The target is a CCA-adding enzyme C-terminal domain-containing protein from Geomicrobium sp. JCM 19038.

Target sequence: MPTDVELFYEGLVNHLTAENVHRAMTAQGRSRHKELVKRFNQLPIQSLRDLAITPTQMIKELHVKPGPWIQRLLHTLAVFVINKEIVNDKKLLLHKARELYDETSIT

Starting antibody Fv, with heavy (HC) and light (LC) chains each numbered sequentially: VH: EVQLVESGGGLVQPDGSLRLSCAVSGYSSVSDIYLNWIRQTPGKGLEWVASVNPQGETYYNPSVKGRITISRDGSKNTFYLQMNSLRAEDTAVYYCAKSLLYWGDLAFDVWGQGTLVTVSS VL: DIQLTQSPSSLSASVGDRVTITCRASKSLSLFGRNLLNWYQQKPGRAPKLLIYAASRLQSGVPSRFSGSGSGTHFTLTISSLQPEDFATYYCQQDFDTPLTFGQGTKVEIK

This is the structural model for those sequences.
């Protein structure tokens, strides 16, 4: 049984939608697929676009140059939201982003 | 499952231009993919060239910045690498590859077969 | 730019041997609790194939005889029992910062 994070990434990659029901060839497969789609739709977010913060806002607020690290930070915040450790709120996410960024700049 | 196929390689004269394509299939759209171009030569090995993330932001190796542009077209489910002012050192096999994106990891988990670009001396 | 140096550059080994390849980074690759080093296998005329990501995580479909370890600046790829299909060139690659960079490669040959 996948974790909520695993389900989020499977849904993002595998398009857990009604049109994918036809791939479930058996009654058991169709039932499992419907259950996973239901759980996916109950996650706090279903895509990175659902986050209350954007890459542009993070670059602006952190006063840093764009780079691949911004994508990693975005995904890290998404995991905190999916695991319900942080509410999907711009102020809370910005605060967490600054904490995480500052921890990596100690060298 | 995602599949990537490059096309558009060939022979080109110095200072010429060439556009490479990377076609995406397997129920993925370009807006869901972190796409990378990597090139390979016997002398320089594997070299990352450019990336475009799902949000459309682009990143370039300084060695090619200003001469190379990565782009995407959602209506054709295809990524492009526009190469201008080509030099002999741009001769390489060019691969497109997608990043895994599990936890934001950028490891290249799916690769195309590669397309050869030869810049005549 | 982050330089990656692999050791050895080449090696000869027999089927069944344990093989260890190292990759040394010019700066720490630790970010948000993950070590951002990946390992690829490449056979002649083929695209590279991802084996290991985040230093130690095995990619789906990769045999369990492949393993990765290490942190910070020192990383290893281990093949616990070399098989005939494992004769290839192996590359480490960092995804910590741009430009993304690769090691120079390690060629594993049959002896």
């Amino acid at each position: 049984m996948p974790t909520d994070v695993e389900l989020f990434y499977e849904g993002l990659v595998n398009h857990l939608t009604a049109e994918n029901v036809h791939r479930a060839m058996t009654a058991q497969g169709r039932s499992r697929h419907k259950e996973l789609v239901k759980r996916f739709n109950q996650l706090p977010i279903q895509s990175l676009r659902d986050l209350a913060i954007t890459p542009t806002q993070m670059i602006k607020e952190l006063h840093v140059k764009p780079g691949p690290w911004i994508q990693r930070l975005l995904h890290t915040l998404a995991v905190f939201v999916i695991n319900k450790e942080i509410v999907n709120d711009k102020k809370l996410l910005l605060h967490k982003a600054r904490e995480l960024y500052d921890e990596t700049s100690i060298t | 499952e995602v599949q990537l196929v490059e096309s558009g390689g060939g022979l080109v004269q110095p200072d010429g231009s060439l556009r490479l394509s990377c076609a995406v299939s397997g129920y993925s759209s370009v807006s869901d993919i972190y796409l990378n171009w990597i090139r390979q030569t016997p002398g320089k090995g594997l070299e990352w060239v450019a990336s475009v993330n799902p949000q459309g932001e682009t990143y370039y190796n300084p060695s090619v910045k200003g001469r190379i542009t990565i782009s995407r077209d959602g209506s054709k489910n295809t990524f492009y690498l526009q190469m201008n002012s080509l030099r002999a050192e741009d001769t390489a096999v060019y691969y497109c590859a997608k990043s895994l994106l599990y936890w934001g990891d950028l490891a290249f988990d799916v690769w195309g077969q590669g397309t050869l670009v030869t810049v005549s001396s | 730019d982050i330089q990656l140096t692999q050791s050895p550059s080449s090696l000869s080994a027999s089927v069944g041997d344990r093989v260890t390849i190292t990759c040394r980074a010019s700066k720490s690759l630790s970010l948000f609790g993950r070590n951002l080093l990946n390992w690829y296998q490449q056979k002649p005329g083929r695209a590279p194939k991802l084996l290991i990501y985040a230093a130690s995580r095995l990619q789906s479909g990769v045999p369990s005889r492949f393993s990765g370890s290490g942190s910070g600046t020192h990383f290893t790829l281990t093949i616990s029992s070399l098989q005939p299909e494992d004769f290839a060139t192996y590359y480490c690659q960092q995804d910590f910062d741009t430009p993304l960079t690769f090691g120079q490669g390690t060629k594993v040959e049959i002896k």

All structures and binding outcomes here are computed predictions, untested by experiment.

HC E57Y with LC F96Y is predicted to be about neutral for binding. In CDR-H2, the glutamate only grazes target P66, whereas the tyrosine lies against target I59, P66 and I70. LC Y96, in CDR-L3, gains just a faint contact with target R72. An aromatic ring suits that nonpolar patch, but the extra packing brings no clear benefit in this pair, and the parent stays.

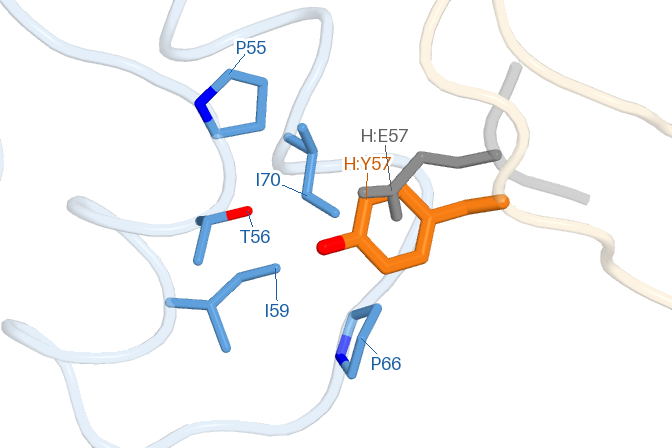
HC E57Y near target I59, P66 and I70, with the old side chain in gray, the new one in orange and target residues in blue. These views use one predicted model apiece and draw its polar contacts as dashes; the text counts only contacts that most of the models share.

If HC W103E and LC S30I are made, the binder is predicted to bind far better. In CDR-H3, the tryptophan rests on target V5 and V79 and makes a backbone hydrogen bond to target Y9. The glutamate packs against all three, presumably through its methylene groups, and HC Y59 gains contact with target P68. LC position 30 has no lasting contact before or after. These contacts do not explain so large a gain, and neither mutation can be credited alone. Both enter the parent.

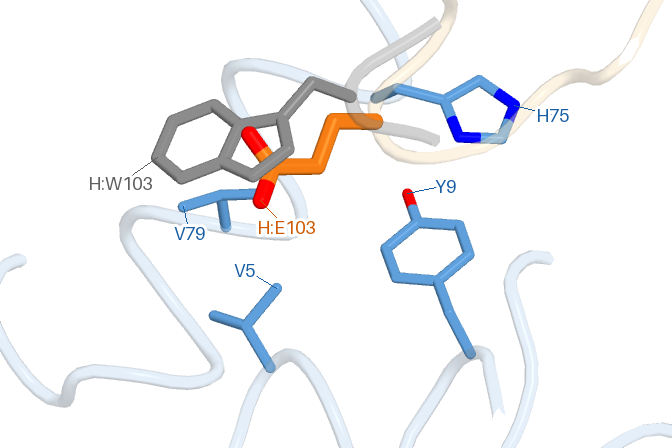
HC W103E beside target V5, Y9, H75 and V79.

The variant with HC L106D and LC L36V performs far worse than the parent in prediction. HC L106, in CDR-H3, gives up packing on target P68 for an aspartate salt bridge to target R72, which LC position 36 touches as either leucine or valine. LC F32 picks up target W69, while HC G104 loses its backbone hydrogen bond to target H75. The new ion pair may be poor compensation for the lost nonpolar contact.

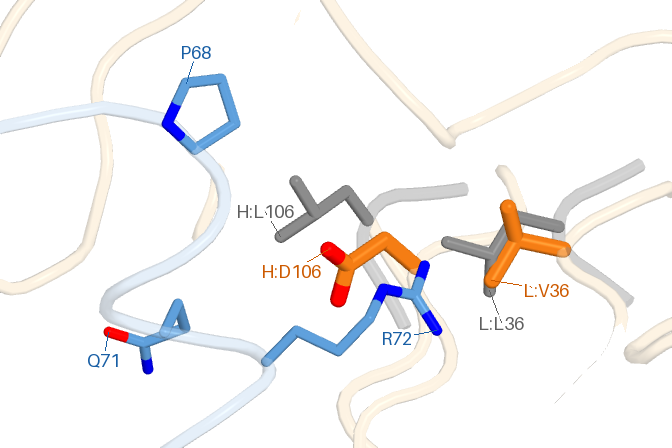
HC L106D and LC L36V with target P68, Q71 and R72.

HC Y34N with HC E103N is strongly unfavorable for predicted binding. In the parent, HC Y34 in CDR-H1 leans on target Q71, and HC E103 covers target V5, Y9 and V79. Asparagine is shorter than either and offers little packing surface, so two supports may weaken at once. The variant cannot be placed reliably on the target, leaving its contacts unknown.

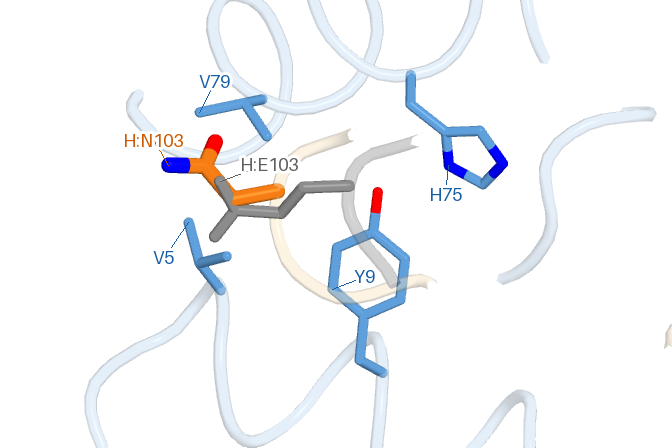
HC E103N and target V5, Y9, H75 and V79.

With HC Y102F and HC E103I, the binder is expected to bind worse. Both CDR-H3 positions keep their partners: the phenylalanine still meets target Y9, and the isoleucine packs on target V5, Y9 and V79, adding a backbone hydrogen bond to Y9. The contacts leave the decline unexplained. Both mutations remove polar groups, so greater hydrophobicity alone does not appear to help here.

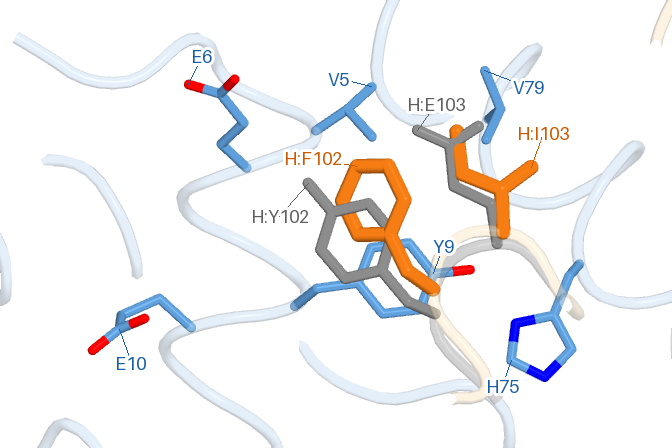
HC E103I and HC Y102F near target V5, E6, Y9, E10 and V79.

Against the target, the variant carrying HC P54S and HC L106Y is modelled as far worse than the parent. The serine loses the proline's light touch on target Q71, and the tyrosine lies on target R72 and H75 instead of P68. The binder shifts, separating HC Y34 from target Q71 and costing HC Y59 both its packing and its hydrogen bond at target G67. Extra bulk in CDR-H3 or a looser CDR-H2 could be responsible.

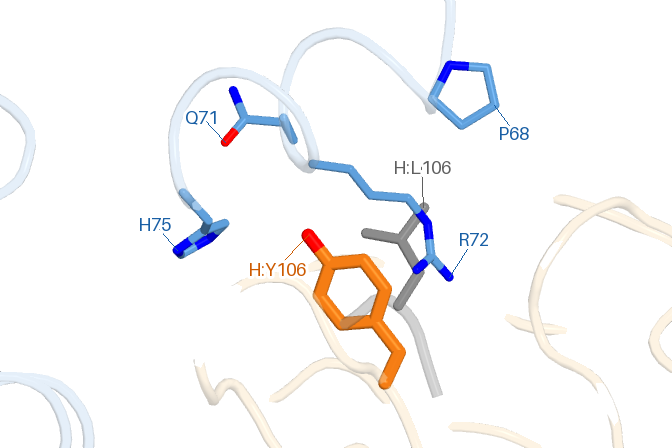
HC L106Y among target P68, Q71, R72 and H75.

HC L101W with LC T98F is computed to be highly unfavorable for binding. HC L101, in CDR-H3, only brushes target Y9, Q71 and H75, while the tryptophan presses on target L48 and H75. In CDR-L3, the phenylalanine extends the threonine's contact with target P68 to G67. The binder again moves: LC L31 reaches target W69, but HC Y59 loses its hold on target G67 and P68. The larger rings probably gain their contacts at the expense of the overall fit.

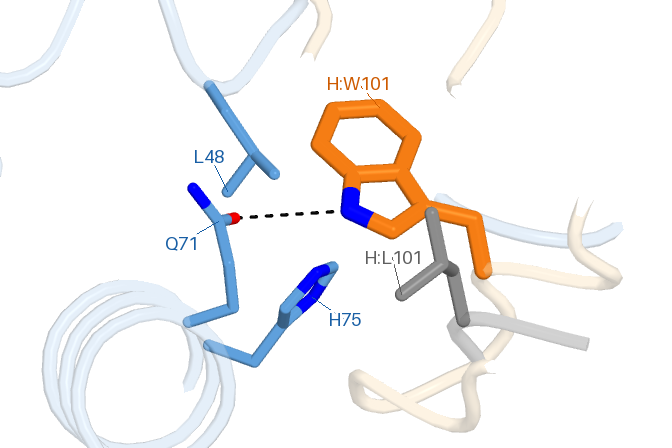
HC L101W next to target L48, Q71 and H75.

If HC P54E and LC D97P are introduced, predicted binding becomes much worse. The glutamate turns a marginal contact with target Q71 into a hydrogen bond, but neighboring HC Q55 loses its own bond to that residue, and HC G104 loses its bond to target H75. LC position 97, previously without a stable partner, now packs on target W69 and I106. Removing one proline and adding another may reshape both loops enough to outweigh these gains.

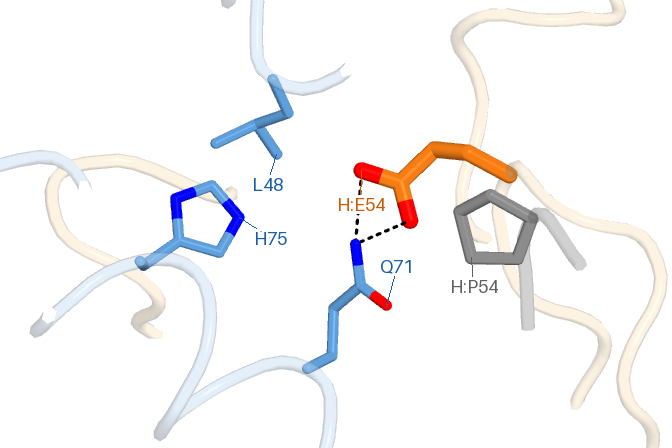
HC P54E with target L48, Q71 and H75.

The variant combining HC N53D and HC E57Y performs better than the parent in the model. The tyrosine again packs on target I59, P66 and I70, which the glutamate merely skims. HC position 53 stays peripheral, adding a slight touch on target I70 to one on Q71. The gain comes despite losing the contact of HC Y59 with target P68 and the bond from HC G104 to target H75. Covering the nonpolar patch plausibly helps, although HC E57Y was part of a neutral pair earlier, so the aspartate or the changed parent may matter too. Both mutations are carried forward.

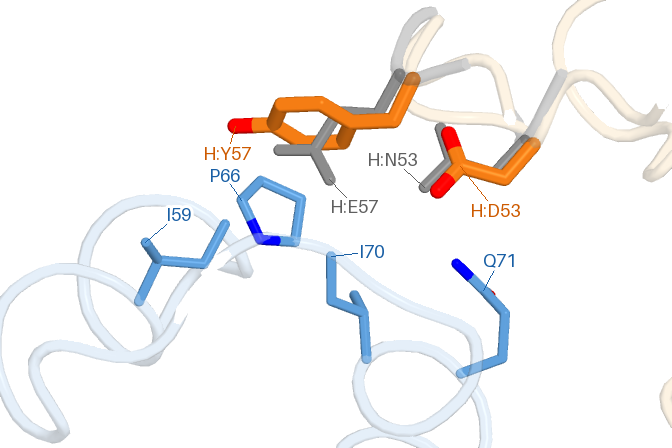
HC E57Y and HC N53D beside target I59, P66, I70 and Q71.

Together, HC Y102W, LC L31M, LC F32I and LC T98I are roughly neutral for predicted binding. The tryptophan spreads from target Y9 onto E6 and E10. In CDR-L1, the methionine keeps target R72 and T104 but releases I106, and the smaller LC I32 keeps target L100 and T104 but releases R72 and L73. LC position 98 stays on target P68, while HC D105 loses its salt bridge to target R72. Gains and losses may cancel, and the parent is retained.

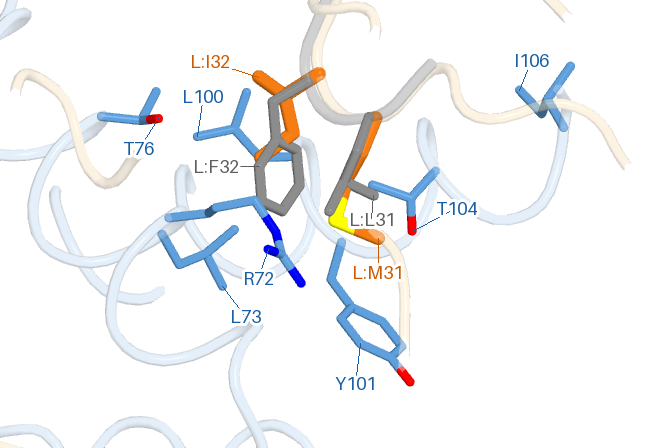
LC F32I and LC L31M near target R72, L73, L100, T104 and I106.

Making HC Y102S, HC G104F, LC L31D and LC D97G is expected to weaken binding greatly. The serine barely reaches target Y9, and the aspartate only skims target R72 and T104, where the leucine packed. HC position 104 keeps its backbone bond to target R72, and LC position 97 remains marginal. Despite a few new contacts elsewhere, HC E103 loses its backbone bond to target Y9, HC D105 its salt bridge, and LC F32 its contact with target L100. Small polar side chains at two packing positions are a likely cause.

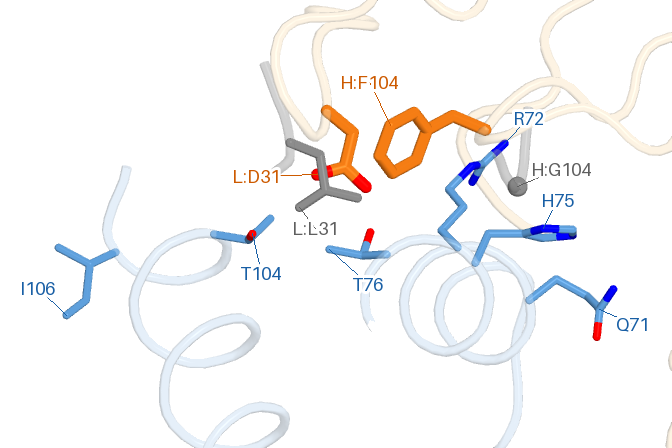
HC G104F and LC L31D with target R72, H75, T76, T104 and I106.

The variant with HC Y57D, HC L101T, HC E103F and LC D97N falls far below the parent in prediction. The aspartate abandons target I59, P66 and I70. In this parent HC L101 packs on target Q71 and makes a backbone hydrogen bond to target H75, and the threonine does neither. HC F103 keeps target V5, V79 and the backbone bond to Y9 but no longer packs on that tyrosine, while LC N97 stays peripheral. The lost packing probably outweighs small gains by HC Y59 and LC K27.

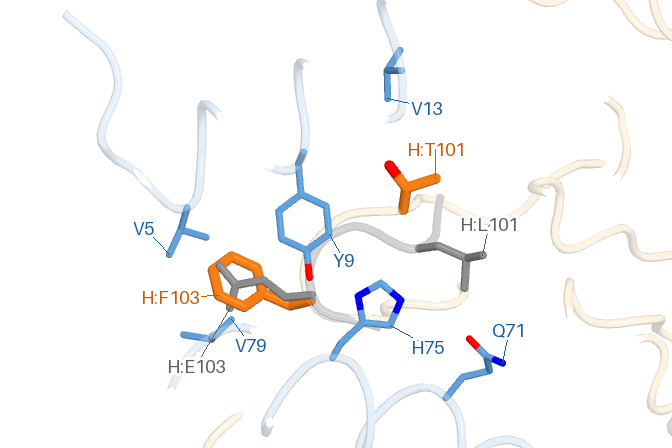
HC E103F and HC L101T among target V5, Y9, V13, Q71, H75 and V79.

HC Q55E with LC F96Y leaves predicted binding about the same. The glutamate still packs on target P55 but lacks the glutamine's hydrogen bond to target Q71, and LC position 96 loses a faint touch on target S105. That hydrogen bond thus seems dispensable here. The parent is unchanged.

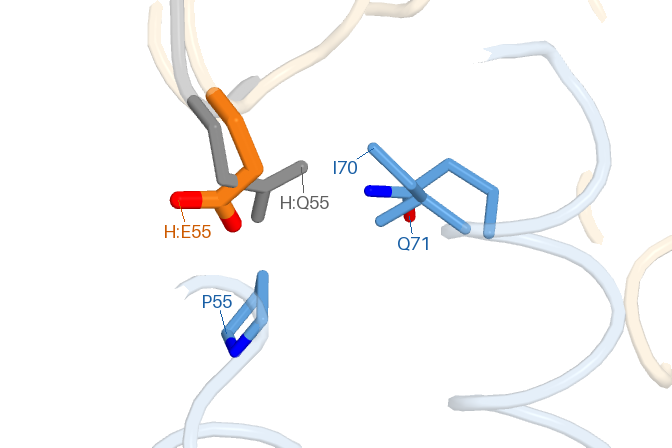
HC Q55E near target P55, I70 and Q71.

If HC Y57R and HC L101I are made, the binder is predicted to bind far worse. The arginine retains only target I59 of the tyrosine's three partners. The isoleucine touches target H75 but loses the backbone bond there and the packing on target Q71. HC D105 also parts from target R72, and HC L106 from target P68. A flexible, charged side chain probably covers the nonpolar patch poorly, and branching near the backbone may disturb CDR-H3.

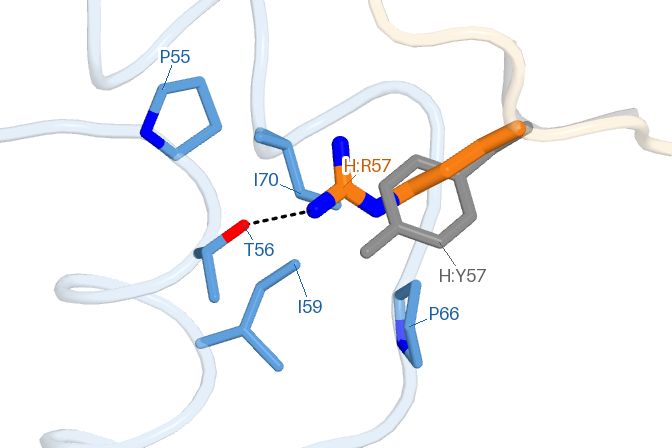
HC Y57R beside target P55, I59, P66 and I70.

The variant with LC F32L, LC F96Y, LC D97K and LC L100W outperforms the parent in prediction. LC L32 keeps target L100 and T104 while releasing R72 and L73, and LC positions 96 and 97 lose their faint contacts. The tryptophan in CDR-L3 reaches target P68, which the leucine did not, and HC Y59 returns to that proline as HC L106 leaves it. The HC D105 salt bridge and the contact of LC L31 with target I106 disappear. Aromatic packing around target P68 is a plausible, though not isolated, source of the gain. All four mutations are kept.

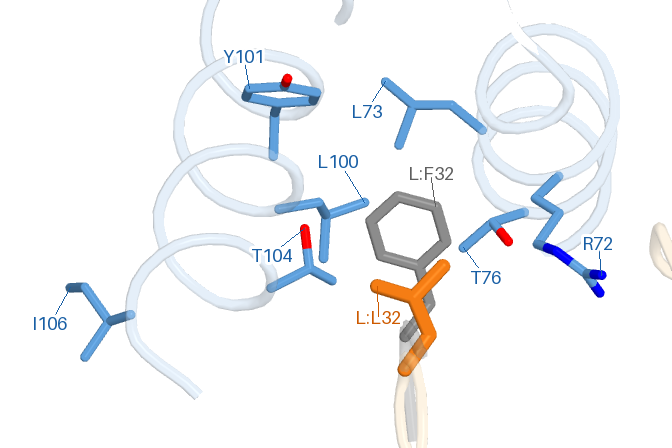
LC F32L with target R72, L73, L100 and T104.

This variant is the best overall, with a confidently modelled interface and far better predicted binding than the start. It carries HC N53D, E57Y and W103E, and LC S30I, F32L, F96Y, D97K and L100W.

Final sequences: VH: EVQLVESGGGLVQPDGSLRLSCAVSGYSSVSDIYLNWIRQTPGKGLEWVASVDPQGYTYYNPSVKGRITISRDGSKNTFYLQMNSLRAEDTAVYYCAKSLLYEGDLAFDVWGQGTLVTVSS VL: DIQLTQSPSSLSASVGDRVTITCRASKSLILLGRNLLNWYQQKPGRAPKLLIYAASRLQSGVPSRFSGSGSGTHFTLTISSLQPEDFATYYCQQDYKTPWTFGQGTKVEIK

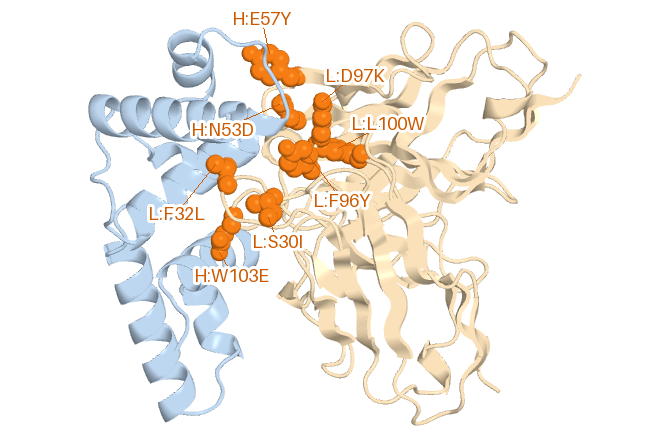
The whole final complex, with the target in pale blue, the binder in pale orange and side chains that differ from the start as orange spheres.

The predictions favor aromatic cover of the target surface from I59 to Q71: HC Y57 on I59, P66 and I70, HC Y59 on G67 and P68, LC W100 on P68, and HC Y34 on Q71. Target V5, Y9 and V79 are best served by an aromatic residue at HC 102 and, among those tried, glutamate at HC 103. Leucine is favored at HC 101, against target Q71 and H75, and at HC 106, finally against target R72. Nonpolar side chains at LC 31 and 32 suit target T104 and L100. LC D95 holds a salt bridge to target R72, and HC D32 one to target R49, whereas the HC D105 bridge appears optional.

Because mutations always come in groups, the cautions are inferences. The predictions argue against replacing HC P54, HC L101 or HC L106, against swapping HC Y57 for a charged residue, and against small polar residues at HC 34, HC 102 or LC 31. They also disfavor added bulk that pulls HC Y59 away from target G67, even when the larger side chain makes new contacts of its own.